# Nanobody design review: a bacterial histidine phosphatase family protein

The target is a bacterial histidine phosphatase family protein: MNNEKTIIILIRHGETMANRDGIFRGRKDFPLNKNGILQAQQLAEHIAKKFSLDAIYSGPLSRTTETAAPVAEKFNIPLQIEPRLNNISLGSWEGVPYSEIERKYPEQYHLWLTEPEKLRIPDGETLADVRIRSVESVDESVRKHTGQTIALVSHRAVIKPLIAGLIGLPAPYFWKIHIDNAAYCIIYHNLERGFEIYQSNINSYLGQFVVEEGG

The starting binder is a nanobody, numbered sequentially along its chain: QVQLVESGGGVVQPGRSLRLSCAASGSILYVNIMGWYRQAPGKQRELVASITGEYGSTNYADSVKGRFTISRDNSKNTMYLQMNSLKPEDTAVYYCYANIIVPPSPDNQELYRYWGQGTQVTVSS

The predicted pose of the binder on its target:
Amino acid sequence: MNNEKTIIILIRHGETMANRDGIFRGRKDFPLNKNGILQAQQLAEHIAKKFSLDAIYSGPLSRTTETAAPVAEKFNIPLQIEPRLNNISLGSWEGVPYSEIERKYPEQYHLWLTEPEKLRIPDGETLADVRIRSVESVDESVRKHTGQTIALVSHRAVIKPLIAGLIGLPAPYFWKIHIDNAAYCIIYHNLERGFEIYQSNINSYLGQFVVEEGG
Amino acid sequence: QVQLVESGGGVVQPGRSLRLSCAASGSILYVNIMGWYRQAPGKQRELVASITGEYGSTNYADSVKGRFTISRDNSKNTMYLQMNSLKPEDTAVYYCYANIIVPPSPDNQELYRYWGQGTQVTVSS
């Protein structure tokens, strides 16, 4: 019987120009900007001082891989790519400024701001779709890494539905959970308690934050 | 074994141009992002430019915007940095880097960061 605690460090990628300029991202690959690169370095130094780390996974987009790579280097472990941690697909909204979506699709944009869990974008994913695949990935990870400490680097639109799935939060949850670029949460798992949010939005090592108004 | 091979550095007068190249070779499944850092004497290494693999999204340091252009040869794992209107402040060792996904399998993809050994660019009269 293995009731050892597994520790999950759940990390949001660093800042991109799309975060700063209010652009819908989805699976369009926006690289880290200058501040995002600094954030990734600050994160790596902080994590190396505070944790041991047995494995690190990220989604495939450069903003997640570039955030994760300095952490992996500090621990001399490979960065593993986990497709189920990829960002939500936003279909035709990818790369479009928030203001343009507000003008062209005002009702859907309002739904994004108020009840994004109900939003359906043609050729995109829903938050429920993201919850299912991300929870499946984490369930597999805790079985593989029982008693270990692992890091997962992903996106705001993955982390929030993942948290909701792991601890059973009903909709609406999305705008009730906050995580800054390059900040992290600590999640515990063991067989007796299941998942527990131990700390959220840890950002003390970071300097500047983008205020993301409009979504 | 992945290797990055840089070329194109040298000594030039202000206002002239240089073109750097960086070729990635070895066992490569996918180049996630490539780019250039530079380090001037007494300064920290800074990002100059980067380009993402599939879609070619670029990022530039403010100090080089409009003067430098990063590009990638789609048929090769090679990238280029065209450096126009060079200034003495551009004097540095330029390092290429790449984040590269390597096999062994679809279910076990790993990403590694690789660095070139650096090439000197000197802008002086």

All structures here are modeled, so every effect on binding is a prediction rather than a measurement.

## CDR1 and CDR3 against the target's Ser62 to Ile81 stretch

The I33L+Q109L variant is predicted to bind less strongly than the starting design, which serves as the reference. Binder Leu33 rests on target Ser62 and Glu66 as isoleucine does, and Leu109 keeps the backbone hydrogen bond to target Ile81. However, binder Tyr97 loses its hydrogen bond to Glu66, a possible cause that cannot be assigned to either replacement.

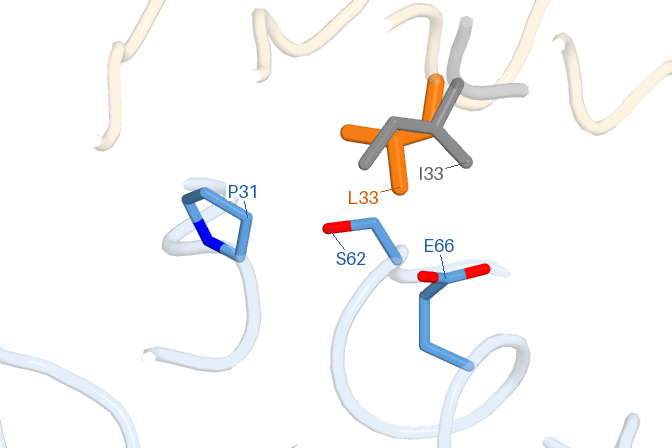
I33L is shown beside target Pro31, Ser62 and Glu66, with the old side chain gray, the new one orange and target residues blue. Here and below, any dashes link polar atoms that lie close in one sampled model; the discussion ignores those that don't recur across predictions.

For variant I101F, predicted affinity is far lower than for the reference. Binder Ile101 lies against target Ile81, whereas phenylalanine leaves no reliable binding pose. This nonpolar contact may lack room for an aromatic ring.

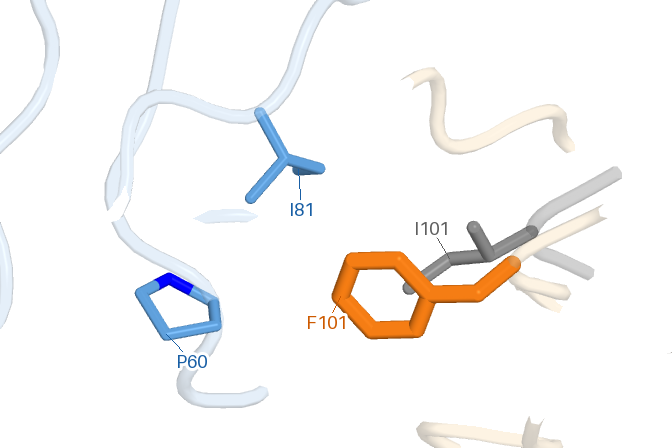
I101F is shown with target Pro60 and Ile81.

If I33F+S57Y is applied, binding is expected to fall sharply. In the reference, binder Ile33 meets target Ser62 and Glu66, while Ser57 in CDR2 hydrogen-bonds to the backbone of target Asp29. The variant cannot be placed with confidence, and either new ring might crowd the interface.

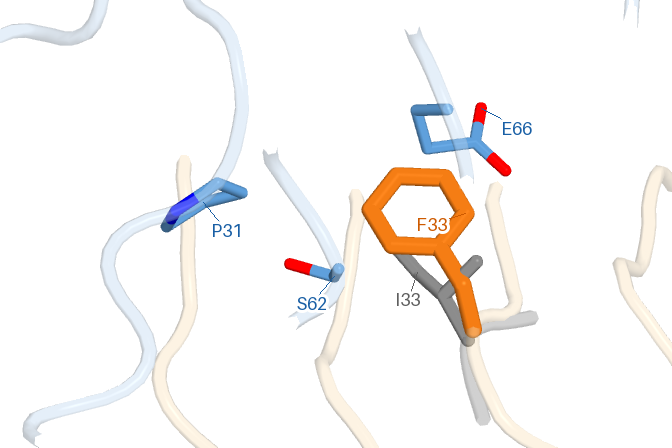
I33F is shown with target Pro31, Ser62 and Glu66.

The N32L+L111K variant is predicted to bind much less strongly, and its position is uncertain. Binder Asn32 hydrogen-bonds to target Thr65 and the Pro60 backbone, which a leucine side chain cannot do. Binder Leu111 nestles against target Thr65, Leu79 and Ile81, a largely nonpolar patch likely to disfavor lysine's charge.

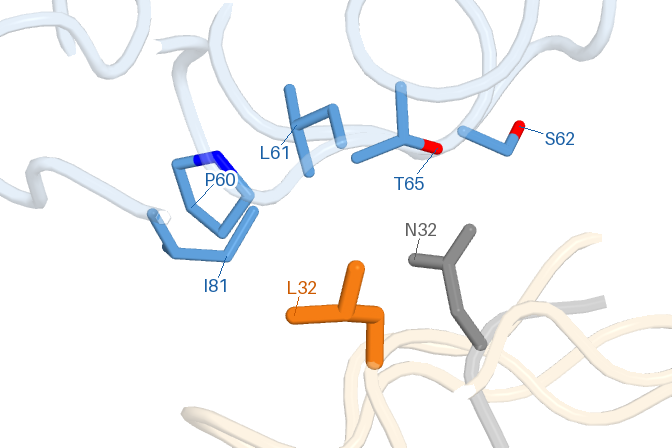
N32L is shown with target Pro60, Ser62 and Thr65.

For R113G, computed affinity is far below that of the reference. Binder Arg113 forms a salt bridge with target Glu66, and with glycine no dependable complex emerges. Both the lost charge and a more flexible CDR3 backbone could contribute.

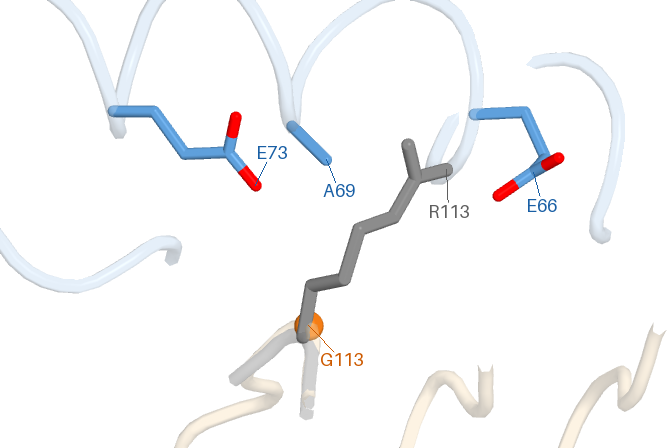
R113G is overlaid on the reference pose near target Glu66, Ala69 and Glu73.

With Y97F+E110F+L111M, binding is expected to go down. Binder Phe97 lacks the hydroxyl that bonds to target Glu66 and makes no lasting contact. Binder Phe110 adds target Gln80 to the existing Pro78 contact, while Met111 preserves leucine's contacts. The missing hydrogen bond is a plausible cause, though it is not tested alone.

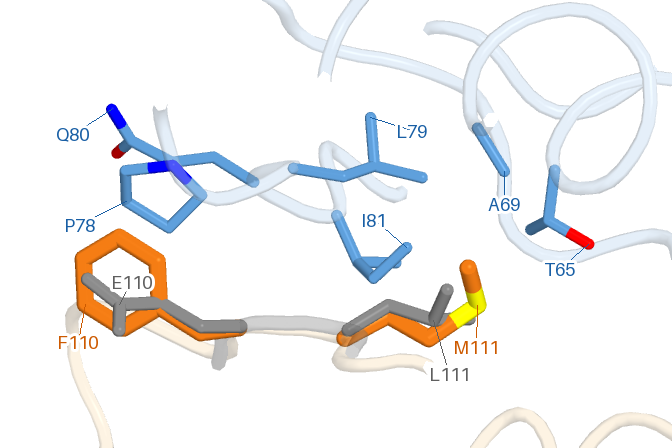
L111M and E110F are shown with target Thr65, Pro78, Leu79, Gln80 and Ile81.

## CDR2 and the target loop around Asp29

The S57I variant is predicted to bind more strongly and becomes the reference. Binder Ser57 offers a hydrogen bond to the target Asp29 backbone, whereas isoleucine lies along target Lys28, Asp29, Phe30 and Pro31. Covering this loop with a branched nonpolar side chain appears to be worth more than the polar contact it replaces.

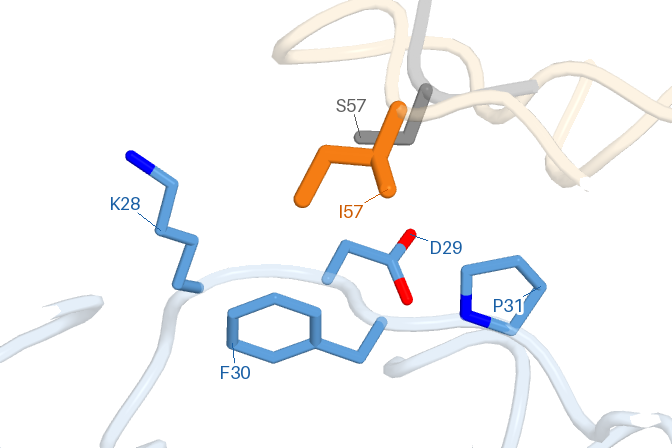
S57I is shown with target Lys28, Asp29, Phe30 and Pro31.

For E54L, predicted affinity is far lower than for the new reference. Binder Glu54 has no persistent contact with the target, yet leucine there leaves the binding pose unresolved. The contacts do not explain this result.

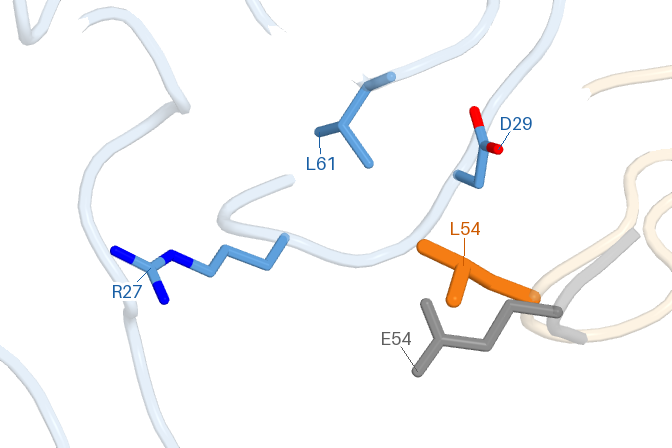
E54L is shown with target Arg27, Asp29 and Leu61.

## The target's Thr65 helix and the surfaces flanking it

If N32I+D107Y is applied, modeled binding drops steeply and no trustworthy pose remains. Isoleucine cannot supply the side-chain hydrogen bonds that binder Asn32 makes to target Pro60 and Thr65. Binder Asp107 only grazes target Lys144, so position 32 is the more obvious suspect, although a cost from Tyr107 cannot be excluded.

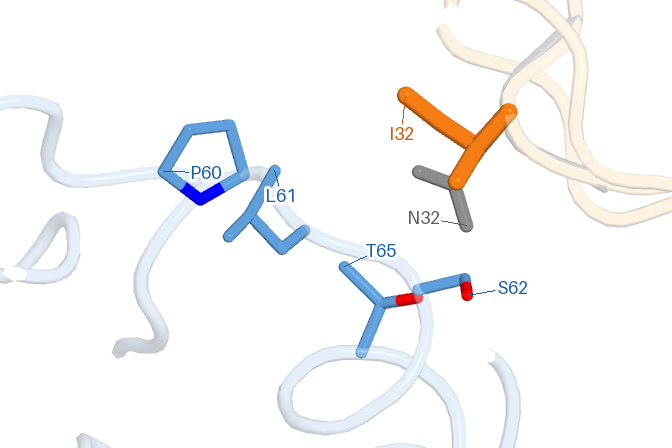
N32I is overlaid on the reference pose near target Pro60, Ser62 and Thr65.

The N108I+L111S+Y112F variant is predicted to bind far less strongly, with no settled placement. In the reference, binder Asn108 hydrogen-bonds to target Gln80, Leu111 covers target Thr65, Leu79 and Ile81, and Tyr112 leans on target Pro78. Isoleucine removes a polar group and serine is probably too small to cover the patch, but their effects are not separated from that of Phe112.

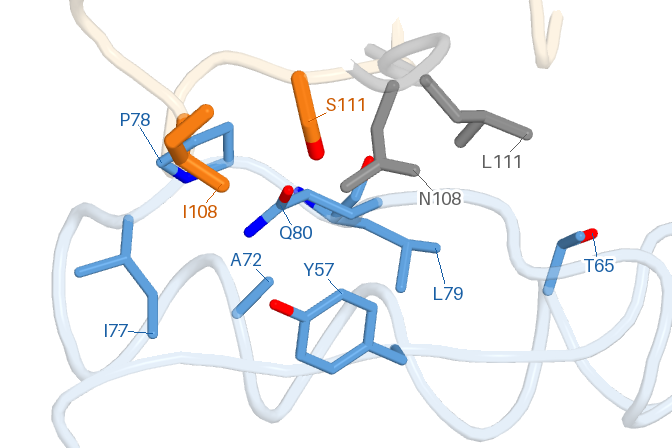
L111S and N108I are overlaid on the reference pose near target Thr65, Pro78, Leu79 and Gln80.

For T52L, computed affinity is much lower than for the reference. Binder Thr52 fits against target Asp29 and Pro31, while the leucine variant has no clear binding mode. The longer side chain may hold CDR2 away from this loop.

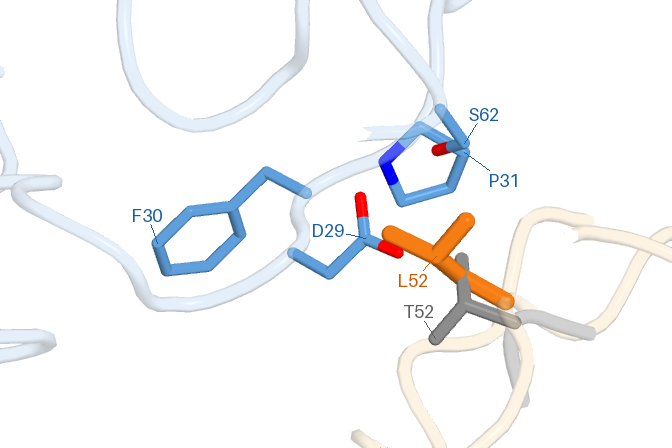
T52L is overlaid on the reference pose near target Asp29, Phe30 and Pro31.

With L29Y+N99L+E110I, binding is expected to go up, and all three replacements join S57I in the reference. Binder position 99 trades a hydrogen bond to target Glu66 for packing against Thr65 and Glu66. Binder Ile110 keeps the contact with target Pro78, and binder position 29 has no stable contact before or after.

Elsewhere, binder Arg113 moves its salt bridge from target Glu66 to Glu73, Thr52 gains a hydrogen bond to the target Asp29 backbone, Gln109 settles against target Ile81, and Tyr112 leaves target Pro78. Leu99 may suit the carbon-rich parts of the helix side chains, but the gain belongs to the combination.

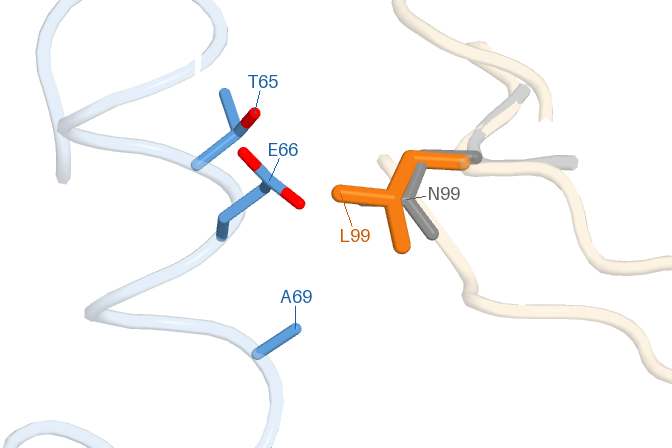
N99L is shown with target Thr65, Glu66 and Ala69.

## The target's Asp29 loop, Ile81 strand and intervening helix

The I57P variant is predicted to bind much less strongly. Binder Ile57 spans target Lys28 through Pro31, whereas proline yields no credible pose. Its ring offers less reach and restricts the backbone, which could distort CDR2.

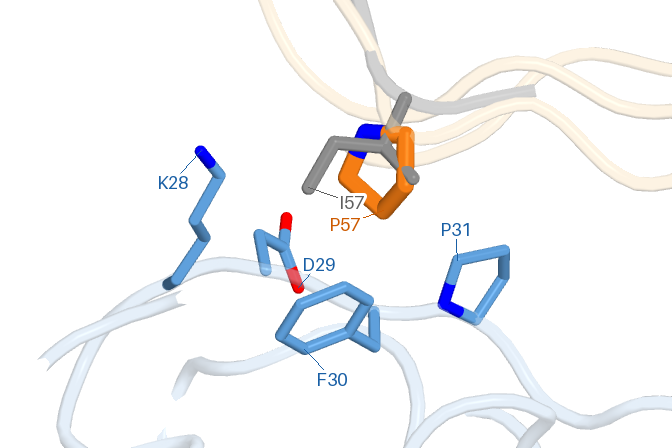
I57P is overlaid on the reference pose near target Lys28 through Pro31.

For Y55D+Q109L, predicted affinity is higher, and this variant becomes the reference. Binder Tyr55 only brushes target Arg27 and Asp29, while Asp55 sits against Asp29 and hydrogen-bonds to its backbone despite their like charges. Binder Leu109 retains both the packing and the backbone bond with target Ile81. The new CDR2 contact is an attractive explanation, but neither replacement is isolated.

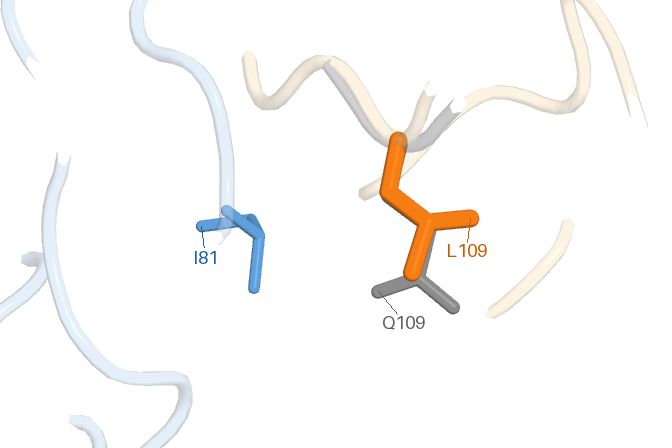
Q109L is shown with target Ile81.

If L109R is applied, binding is expected to decline. Binder Arg109 keeps leucine's contacts with target Ile81, including the backbone bond, but neighboring Ile110 loses touch with target Gln80. Leucine may suit the nonpolar Ile81 better than a long, charged side chain does.

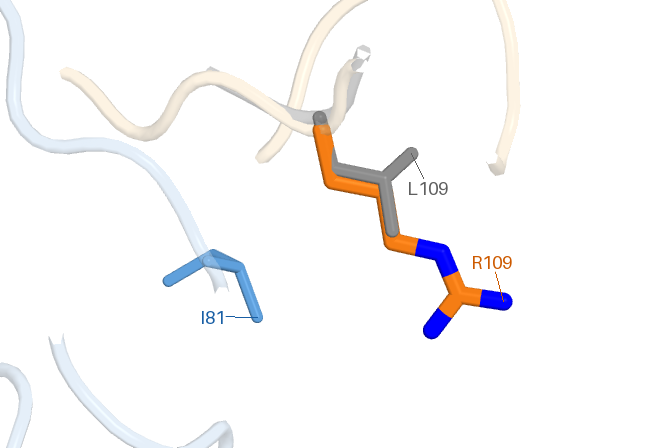
L109R is shown with target Ile81.

The N32Y+N59G+L99A variant is predicted to bind far less strongly and cannot be positioned reliably. In the reference, binder Asn32 bonds to target Pro60 and Thr65, Asn59 bonds to the target Leu32 backbone, and Leu99 covers target Thr65 and Glu66. Tyrosine may be too bulky, while glycine and alanine strip away side-chain atoms, so any of the three could be responsible.

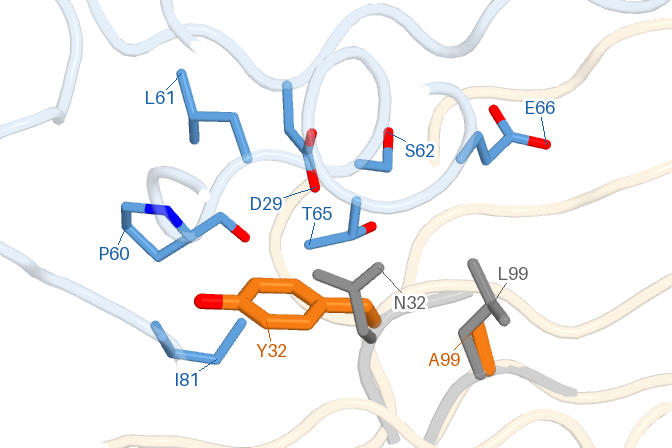
N32Y and L99A are overlaid on the reference pose near target Pro60, Ser62, Thr65 and Glu66.

For D55I+I57F, computed affinity is far below that of the reference. Binder Ile55 touches target Lys28 through Phe30 but lacks aspartate's hydrogen bond. Binder Phe57 keeps only Pro31 of isoleucine's target partners and reaches target Met17.

Binder Thr52 also loses its hydrogen bond to target Asp29, and binder Asn32 and Leu47 lose their packing against target Thr65 and Ile37, respectively. New contacts, from binder Tyr30, Ile101 and Leu109 to target Asp29, Pro60 and Pro83 in turn, apparently do not compensate. Such scattered changes suggest that the binder shifts on the target.

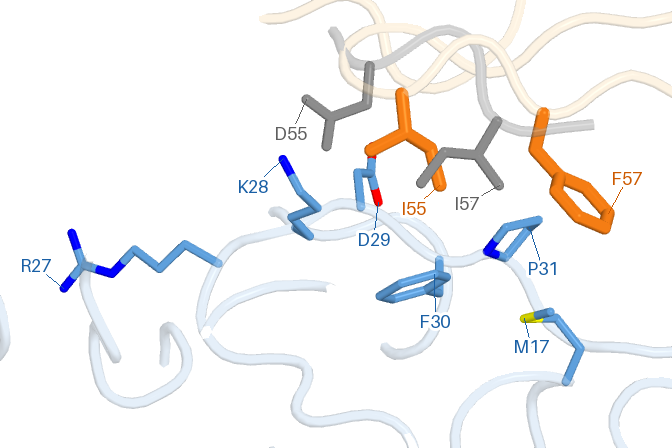
I57F and D55I are shown with target Met17 and Arg27 through Pro31.

## The whole interface

The best design carries L29Y+Y55D+S57I+N99L+Q109L+E110I. Its interface is modeled with confidence, and it is predicted to bind far more strongly than the starting nanobody.

Its sequence is: QVQLVESGGGVVQPGRSLRLSCAASGSIYYVNIMGWYRQAPGKQRELVASITGEDGITNYADSVKGRFTISRDNSKNTMYLQMNSLKPEDTAVYYCYALIIVPPSPDNLILYRYWGQGTQVTVSS

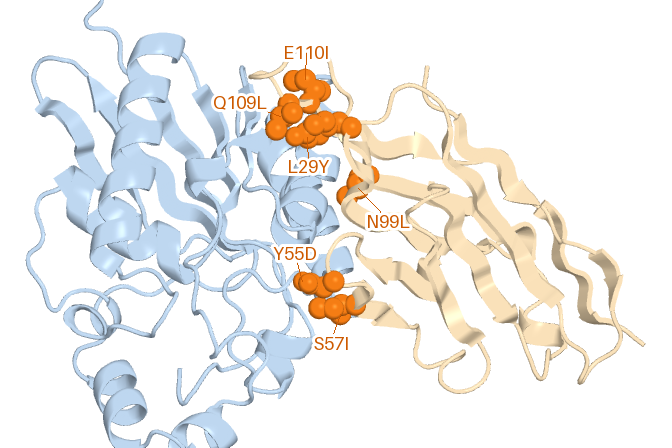
The final complex shows the target in pale blue and the binder in pale orange, with side chains that differ from the start as orange spheres.

Along the target's Lys28 to Leu32 loop, the predictions favor branched nonpolar packing beside short polar residues that bond to the backbone. Binder Ile57 supplies the packing and is the only gain traced to a single replacement. Binder Thr52, Asp55 and Asn59 supply the hydrogen bonds, while framework Leu47 meets target Ile37.

At the target helix, the models favor a mixed surface: binder Asn32 and Tyr97 for hydrogen bonds, Ile33 and Leu99 for packing, and positively charged Arg113 to pair with a target glutamate. Along target Pro78 to Ile81, they favor aliphatic side chains at binder positions 101, 109, 110 and 111, with backbone bonds to target Leu79 and Ile81. Many of these preferences rest on combined replacements and remain tentative.

The predictions argue most directly against leucine at binder position 52 or 54, proline at 57, phenylalanine at 101, arginine at 109 and glycine at 113. Every combination that replaces binder Asn32, Ile33 or Leu111 also fares worse, so the models favor keeping those residues and avoiding extra bulk where the fit already appears close.